Mutations in a minibinder against a DUF234 domain-containing protein

The target was a DUF234 domain-containing protein from Bacteroidales: MGLSFELVCLSHHKQIKIALRIAGVGTSVSTWRSKTDSENGIPGFQIDLIIERADRIIHLCEMKFSTDLYGITDSYESKLRERTGLLCLATKNKKALVITFVTTYGMVNGKHKSIVHSEVKMDDLFNS

The starting minibinder was: QREYEAYIRIPADEVRPGSEEALRGALPASPLASIEILEARRVRDASEVPPEIDAPVLPGWVLFAVRYRLRR

The predicted pose of the binder on its target:
């Protein structure tokens, strides 16, 4: 058994919804893993948790373990912006895609916070 | 007409008759075009997943191997 932080968070997906205050909203949840097809320039996606809400909002969730506050690198921010843009076009702008982070202790305040719509901490998954 | 592969989990209590429909309802379309799902097969054992895809089977979730095509 090699439970990662990601798998622990997935085991508590209902608590993630509670922390986001959407437990009363109809949702469907999933994860996505696909391989990059570099021959056709089609990027693979690794999305840790997708929460699609009945009110046409989709949480694209990233789960990051850190011993301190988590900071998004410039490179990772660029990847997230690109991926979100591609998915937004695929939905023909009919759905609002928001980036959500689940981290151990929270995130560093800074310029990269502008791409983060929602945050959940590990403590939120176990404490009500 | 190229075919691609994705590995997708959904919570076991969200799997209903017609698993393909539950899967489509859970995910947005492909970033390049609408996804046409050709096949969705339940994965029951980790050996059925390519090692480069980090998608272990997780209790309480069902893992699907999905073959799909991008619509134009």
């Amino acid at each position: 058994m090699g439970l990662s932080f990601e798998l622990v968070c997935l085991s508590h997906h209902k608590q993630i919804k509670i922390a986001l205050r959407i437990a009363g909203v109809g949702t469907s949840v999933s994860t996505w893993r696909s391989k990059t097809d570099s021959e056709n320039g089609i990027p693979g996606f690794q999305i840790d948790l997708i929460i699609e809400r009945a009110d046409r909002i989709i949480h694209l969730c990233e789960m990051k373990f850190s011993t301190d506050l988590y900071g998004i690198t410039d490179s990772y921010e660029s990847k997230l912006r690109e991926r979100t843009g591609l998915l937004c076009l695929a939905t023909k702008n009919k759905k609002a895609l928001v980036i959500t982070f689940v981290t151990t202790y929270g995130m560093v305040n800074g310029k990269h916070k502008s791409i983060v719509h929602s945050e959940v901490k590990m403590d939120d998954l176990f404490n009500s | 007409q190229r075919e691609y592969e994705a590995y997708i989990r959904i919570p076991a209590d969200e799997v209903r008759p017609g698993s393909e429909e539950a899967l489509r309802g859970a995910l947005p379309a492909s970033p390049l075009a609408s996804i046409e799902i050709l096949e969705a097969r339940r994965v029951r054992d980790a050996s059925e997943v390519p090692p480069e895809i980090d998608a272990p089977v997780l209790p309480g979730w069902v893992l699907f191997a999905v073959r799909y095509r991008l619509r134009r």

All structures and binding outcomes here came from prediction, and none was measured.

1. Taken as a whole, the A26T/W61M variant was predicted to bind less tightly than the starting design, which remained the working design. Binder Trp61 had hydrogen-bonded to the backbone of target Leu10 and lain against Leu10, His13 and Val29 through Thr31. The backbone of binder Ala26 had bonded to target Ser30. Neither replacement held a steady contact. Methionine lacks the indole's broad face and NH donor, a plausible cost, although A26T may have contributed.

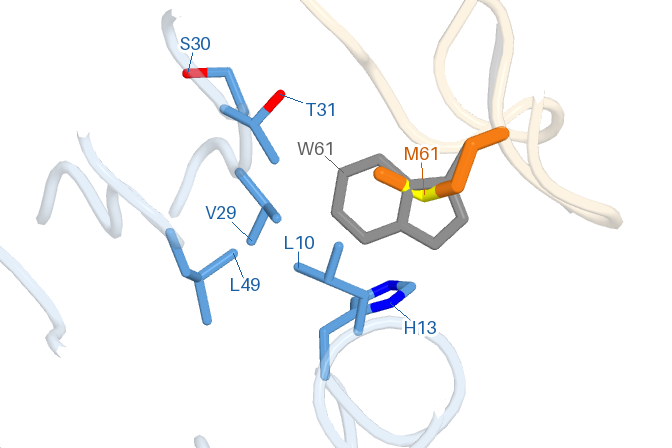
W61M, with the old side chain gray, the new one orange, and target residues including Leu10, His13 and Val29 blue. Each close-up shows one of several predicted models, with close polar atoms joined by dashes; the discussion ignores those that don't recur across predictions.

2. The A6G/R9E variant was compared with the working design, and its predicted binding was judged about equivalent. It was not kept. In the binder's first strand, Gly6 only grazed target Trp32, where alanine had rested. Binder Glu9 preserved arginine's hydrogen bonds to target Thr31, suggesting that strand pairing mattered more here than charge.

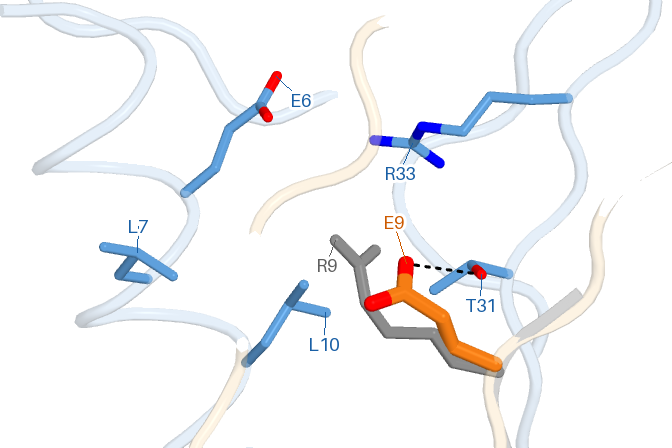
R9E beside target Glu6, Thr31 and Arg33.

3. Y4R, P31V and R42E together were expected to improve binding, and gave the new working design. Binder Arg4 kept tyrosine's contact with target Ile42 but not Asp37. In the binder's second helix, Val31 gave up proline's contact with target Leu87, while binder Ser30 gained a hydrogen bond to target Asn93. Binder position 42 had no steady contact before or after. No single mutation could be credited.

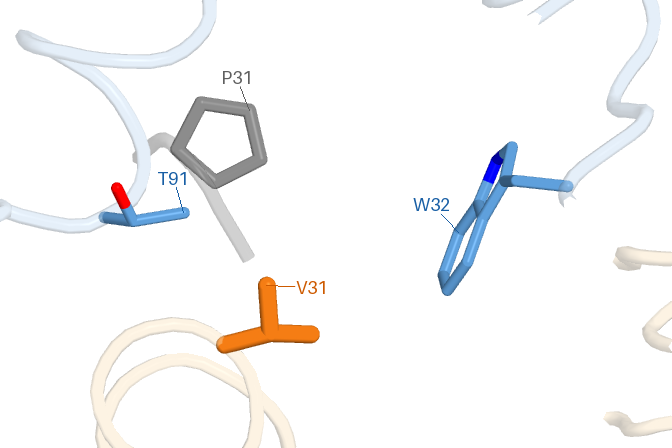
P31V near target Trp32 and Thr91, with the old binder laid onto the new pose.

4. The R9H/S34G variant was predicted to bind about as tightly as the working design, and was set aside. Binder His9 kept the strand pairing with target Thr31 and added a hydrogen bond to it, while binder Gly34 lost serine's hydrogen bond to the backbone of target Thr91. The effects may have cancelled, or both may have been small.

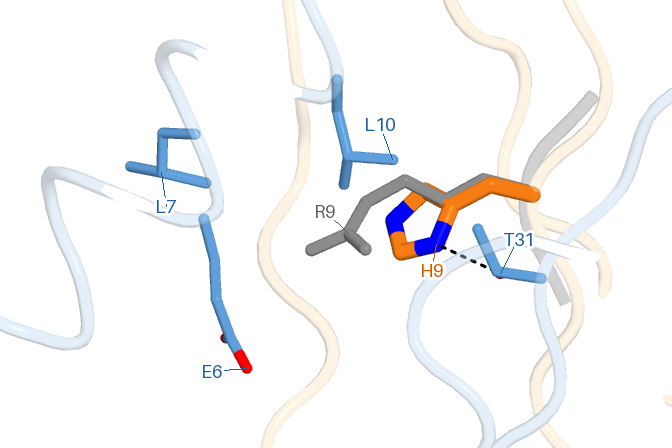
R9H beside target Leu10 and Thr31.

5. The R4Y/E52L variant was weighed against the working design, and its modelled binding was judged worse. It was dropped. Binder Tyr4 met target Ile42 as arginine had. In a binder loop, Glu52 had formed a salt bridge with target Lys35, which uncharged leucine scarcely reached. Losing that ion pair was a likely cause.

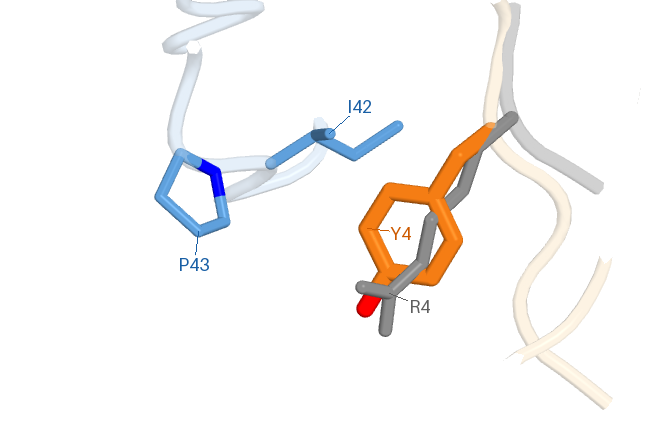
R4Y beside target Ile42 and Pro43.

6. R4V with S30Y was expected to weaken binding greatly, and was rejected. Binder Val4 still touched target Ile42. Binder Tyr30 exchanged serine's hydrogen bond to target Asn93 for contact with Ile58, Leu87, Ala90 and Thr91, while hydrogen bonds from binder Ala26, Ala29 and Ser34 disappeared. The bulky ring may have pushed this helical region away from its polar partners.

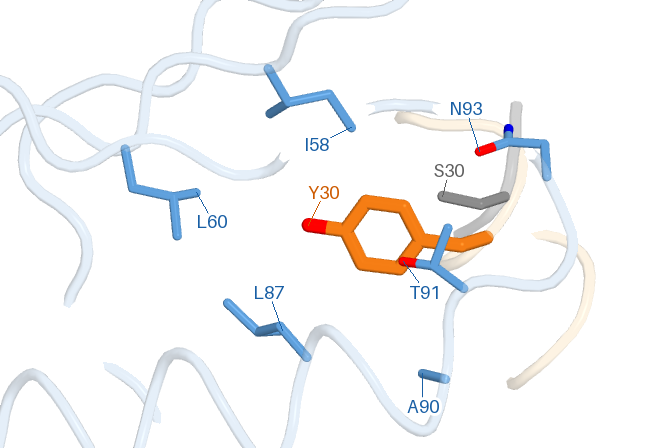
S30Y among target Ile58, Leu87, Ala90, Thr91 and Asn93.

7. The R4Y/A33P variant was predicted to bind less tightly than the working design, and was not retained. Binder position 4 kept its contact with target Ile42, and position 33 had no steady partner either way. However, binder Ser30 and Ser34 lost their hydrogen bonds to target Asn93 and Thr91. Proline, lacking a backbone NH, may have distorted the helix carrying both serines.

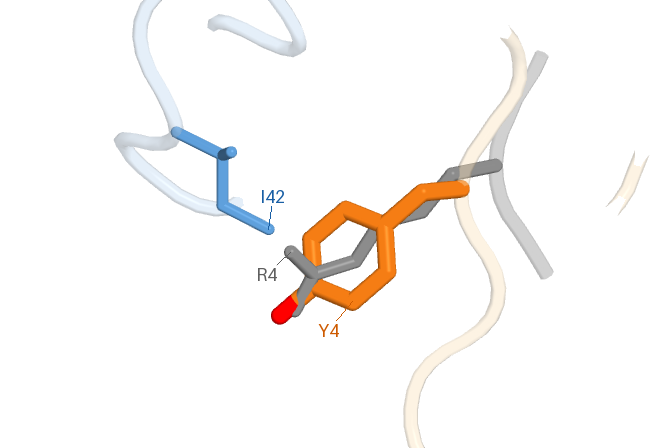
R4Y beside target Ile42.

8. The D13W/W61T variant was assessed against the working design, and its computed binding was judged far worse. It was discarded. Binder Trp13 leaned on target His13 but gave up aspartate's salt bridge with Lys14. Binder Thr61 reached only target Leu10, without tryptophan's hydrogen bond. New contacts elsewhere apparently could not repay the combined loss of an ion pair and a broad aromatic surface.

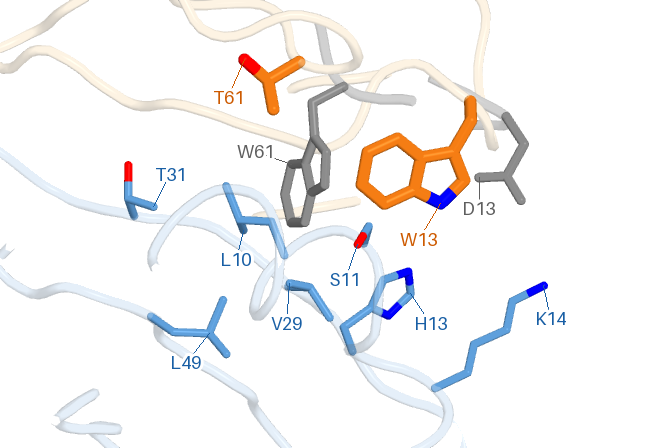
W61T and D13W near target Leu10, His13, Lys14 and Val29.

9. R9H with L58V was expected to improve binding, and both were carried forward. Binder His9 again added a hydrogen bond to target Thr31, and Val58, in a binder loop, covered target Leu7 and Leu10 as leucine had. Binder Trp61 traded target Thr31 for Leu49. The shorter valine may have fitted better, or histidine may have offered a benefit that S34G had earlier masked.

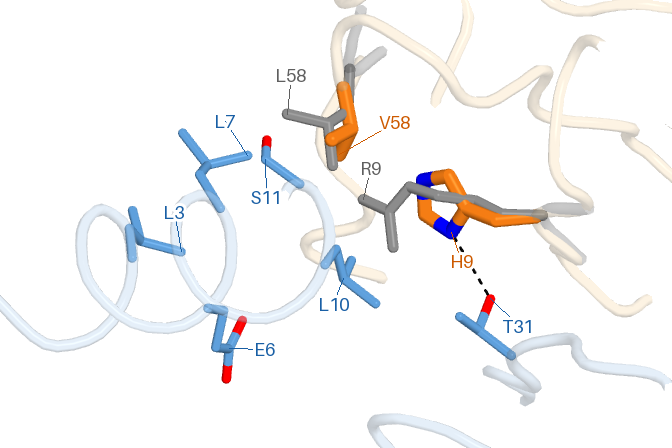
R9H and L58V near target Leu7, Leu10 and Thr31.

10. Taken together, L27K and V58L were predicted to loosen binding, so the working design stood. Binder Leu27 had nestled against target Trp32, whereas lysine found no steady partner. A charged side chain probably suited that aromatic surface poorly. Restoring binder Leu58 preserved contact with target Leu7 and Leu10, but may also have undone an earlier gain.

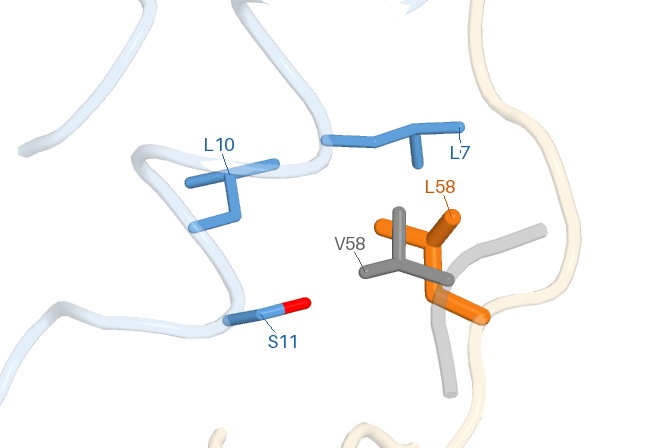
V58L beside target Leu7, Leu10 and Ser11.

11. The Y7R/S30T/D54L variant was compared with the working design, and its predicted binding was judged worse. It was not adopted. Binder positions 7 and 54 kept their backbone hydrogen bonds to target Arg33. Binder Thr30 left target Asn93 for Glu52, Ile58 and Thr91, and binder Leu27 lost target Trp32. As with tyrosine, extra bulk at position 30 may have displaced its neighbours.

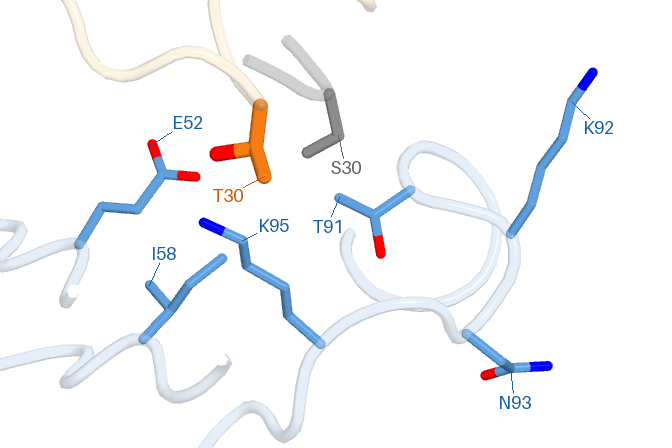
S30T among target Glu52, Ile58, Thr91 and Asn93.

12. R4F, A29N and V31S together were expected to weaken binding, and were left behind. Binder Phe4 maintained contact with target Ile42. Binder Asn29 lost alanine's backbone hydrogen bond to target Glu52, which bonded to binder Ser31 instead, and packing between binder Ser30 and target Asn93 lapsed. These mixed changes did not clearly explain the result.

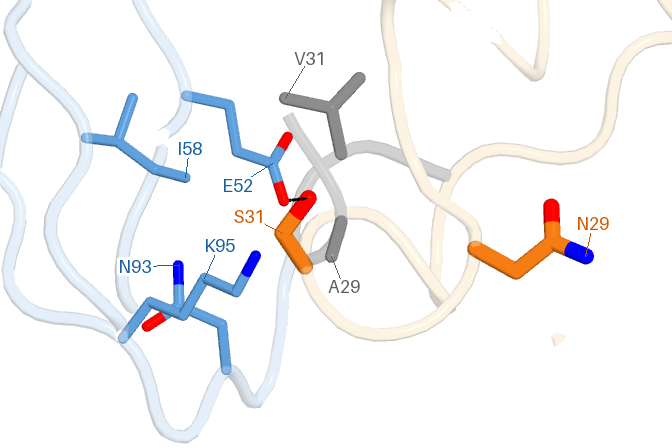
V31S and A29N near target Glu52, Asn93 and Lys95, with the old binder laid onto the new pose.

13. The I10M/L27A variant was predicted to hold the target less tightly than the working design, and was dropped. Binder position 10 only brushed target Val29 and Ser30 with either side chain. Binder Ala27 lost leucine's contact with target Trp32. Together with the lysine result, this suggested that the loop position needed both reach and hydrophobicity.

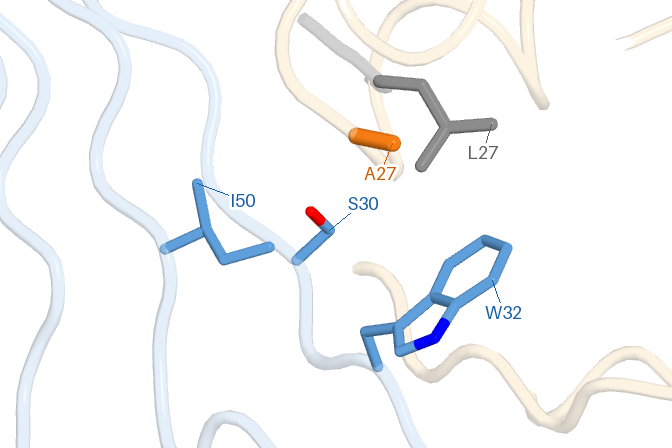
L27A near target Ser30, Trp32 and Ile50.

14. The A29R/S30G variant was set against the working design, and its modelled binding was judged better. It became the working design. Binder Arg29 retained the backbone hydrogen bond to target Glu52. Binder Gly30 replaced serine's bond to target Asn93 with a main-chain bond to Lys92, which binder Ala33 and Ser34 also engaged. Glycine's small size and flexibility may have allowed this approach, though its effect was not separated from arginine's.

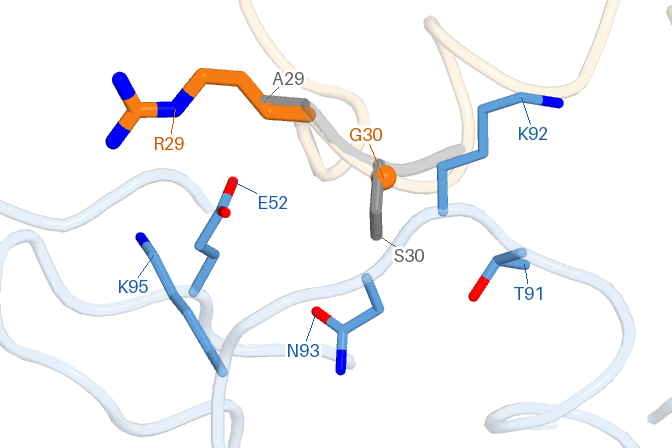
S30G and A29R near target Glu52, Lys92 and Asn93.

15. R29S with E52D was expected to weaken binding, and neither was kept. Binder Ser29 added a hydrogen bond to target Glu52, but binder Gly30 lost its bond to target Lys92. The binder's own Asp52 no longer formed the salt bridge with target Lys35, which paired with binder Glu5 instead. Aspartate preserved the charge but was perhaps too short.

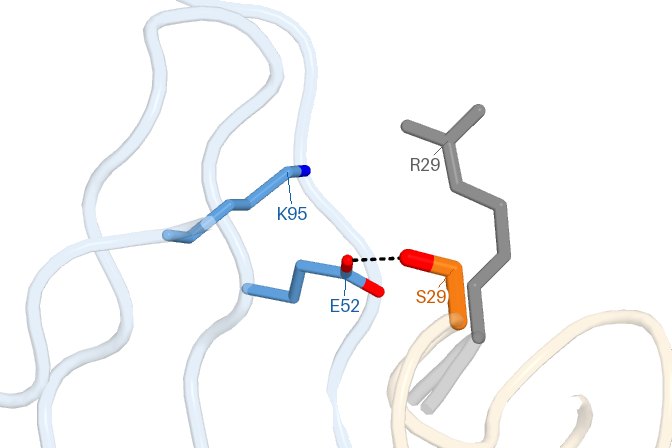
R29S beside target Glu52 and Lys95.

16. The A26G/E52Q variant was predicted to bind less tightly than the working design, and was rejected. Binder Gly26 gained backbone hydrogen bonds to target Ser28 and Val29, while binder Gly30 again lost its bond to target Lys92. Binder Gln52 had glutamate's length without its charge and hardly met target Lys35, suggesting that charge mattered as well as reach.

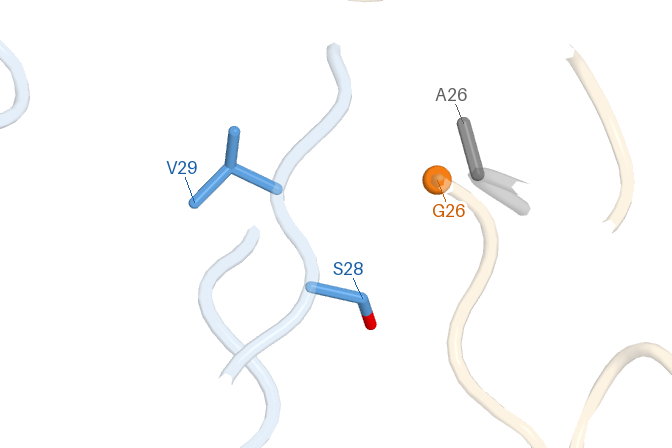
A26G beside target Ser28 and Val29.

The best design was variant 14, which carried Y4R, R9H, A29R, S30G, P31V, R42E and L58V. It had a confidently modelled interface and was predicted to bind far better than the starting design: QREREAYIHIPADEVRPGSEEALRGALPRGVLASIEILEAREVRDASEVPPEIDAPVVPGWVLFAVRYRLRR

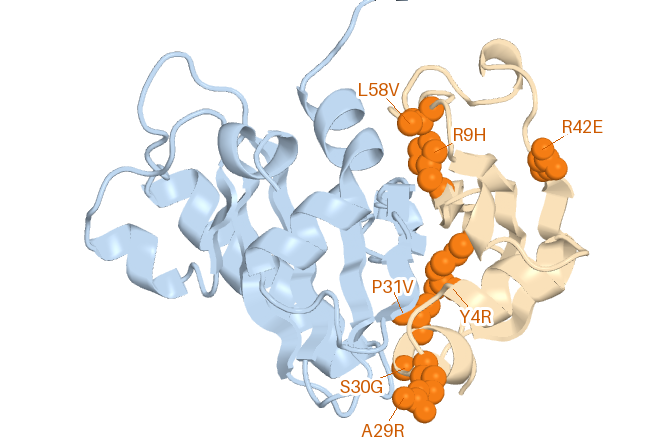
The final complex, with the target pale blue, the binder pale orange and the side chains that differ from the start as orange spheres.

The predictions favored a binder whose first strand paired, through the backbone at positions 7 and 9, with target Arg33 and Thr31. That pairing survived varied side chains, and His9 also offered a side-chain hydrogen bond. Binder Ala6, Ile8, Leu27, Val31 and Tyr68 supplied nonpolar cover for target Trp32, while binder Val58 and the large aromatic Trp61 lay against the target helix bearing Leu10. Acidic binder residues Asp13 and Glu52 met target Lys14 and Lys35. Glycine at binder position 30, alongside Arg29, suited the target loop around Lys92.

The predictions disfavored variants that shrank binder Trp61, shortened or charged Leu27, shortened or neutralized Glu52, enlarged position 30 or put proline at 33. Every variant that replaced binder Arg4 also fared worse, although contact with target Ile42 persisted. Because mutations always came in groups, these preferences remained inferences, firmest where different substitutions lost the same contact and were predicted to bind less well.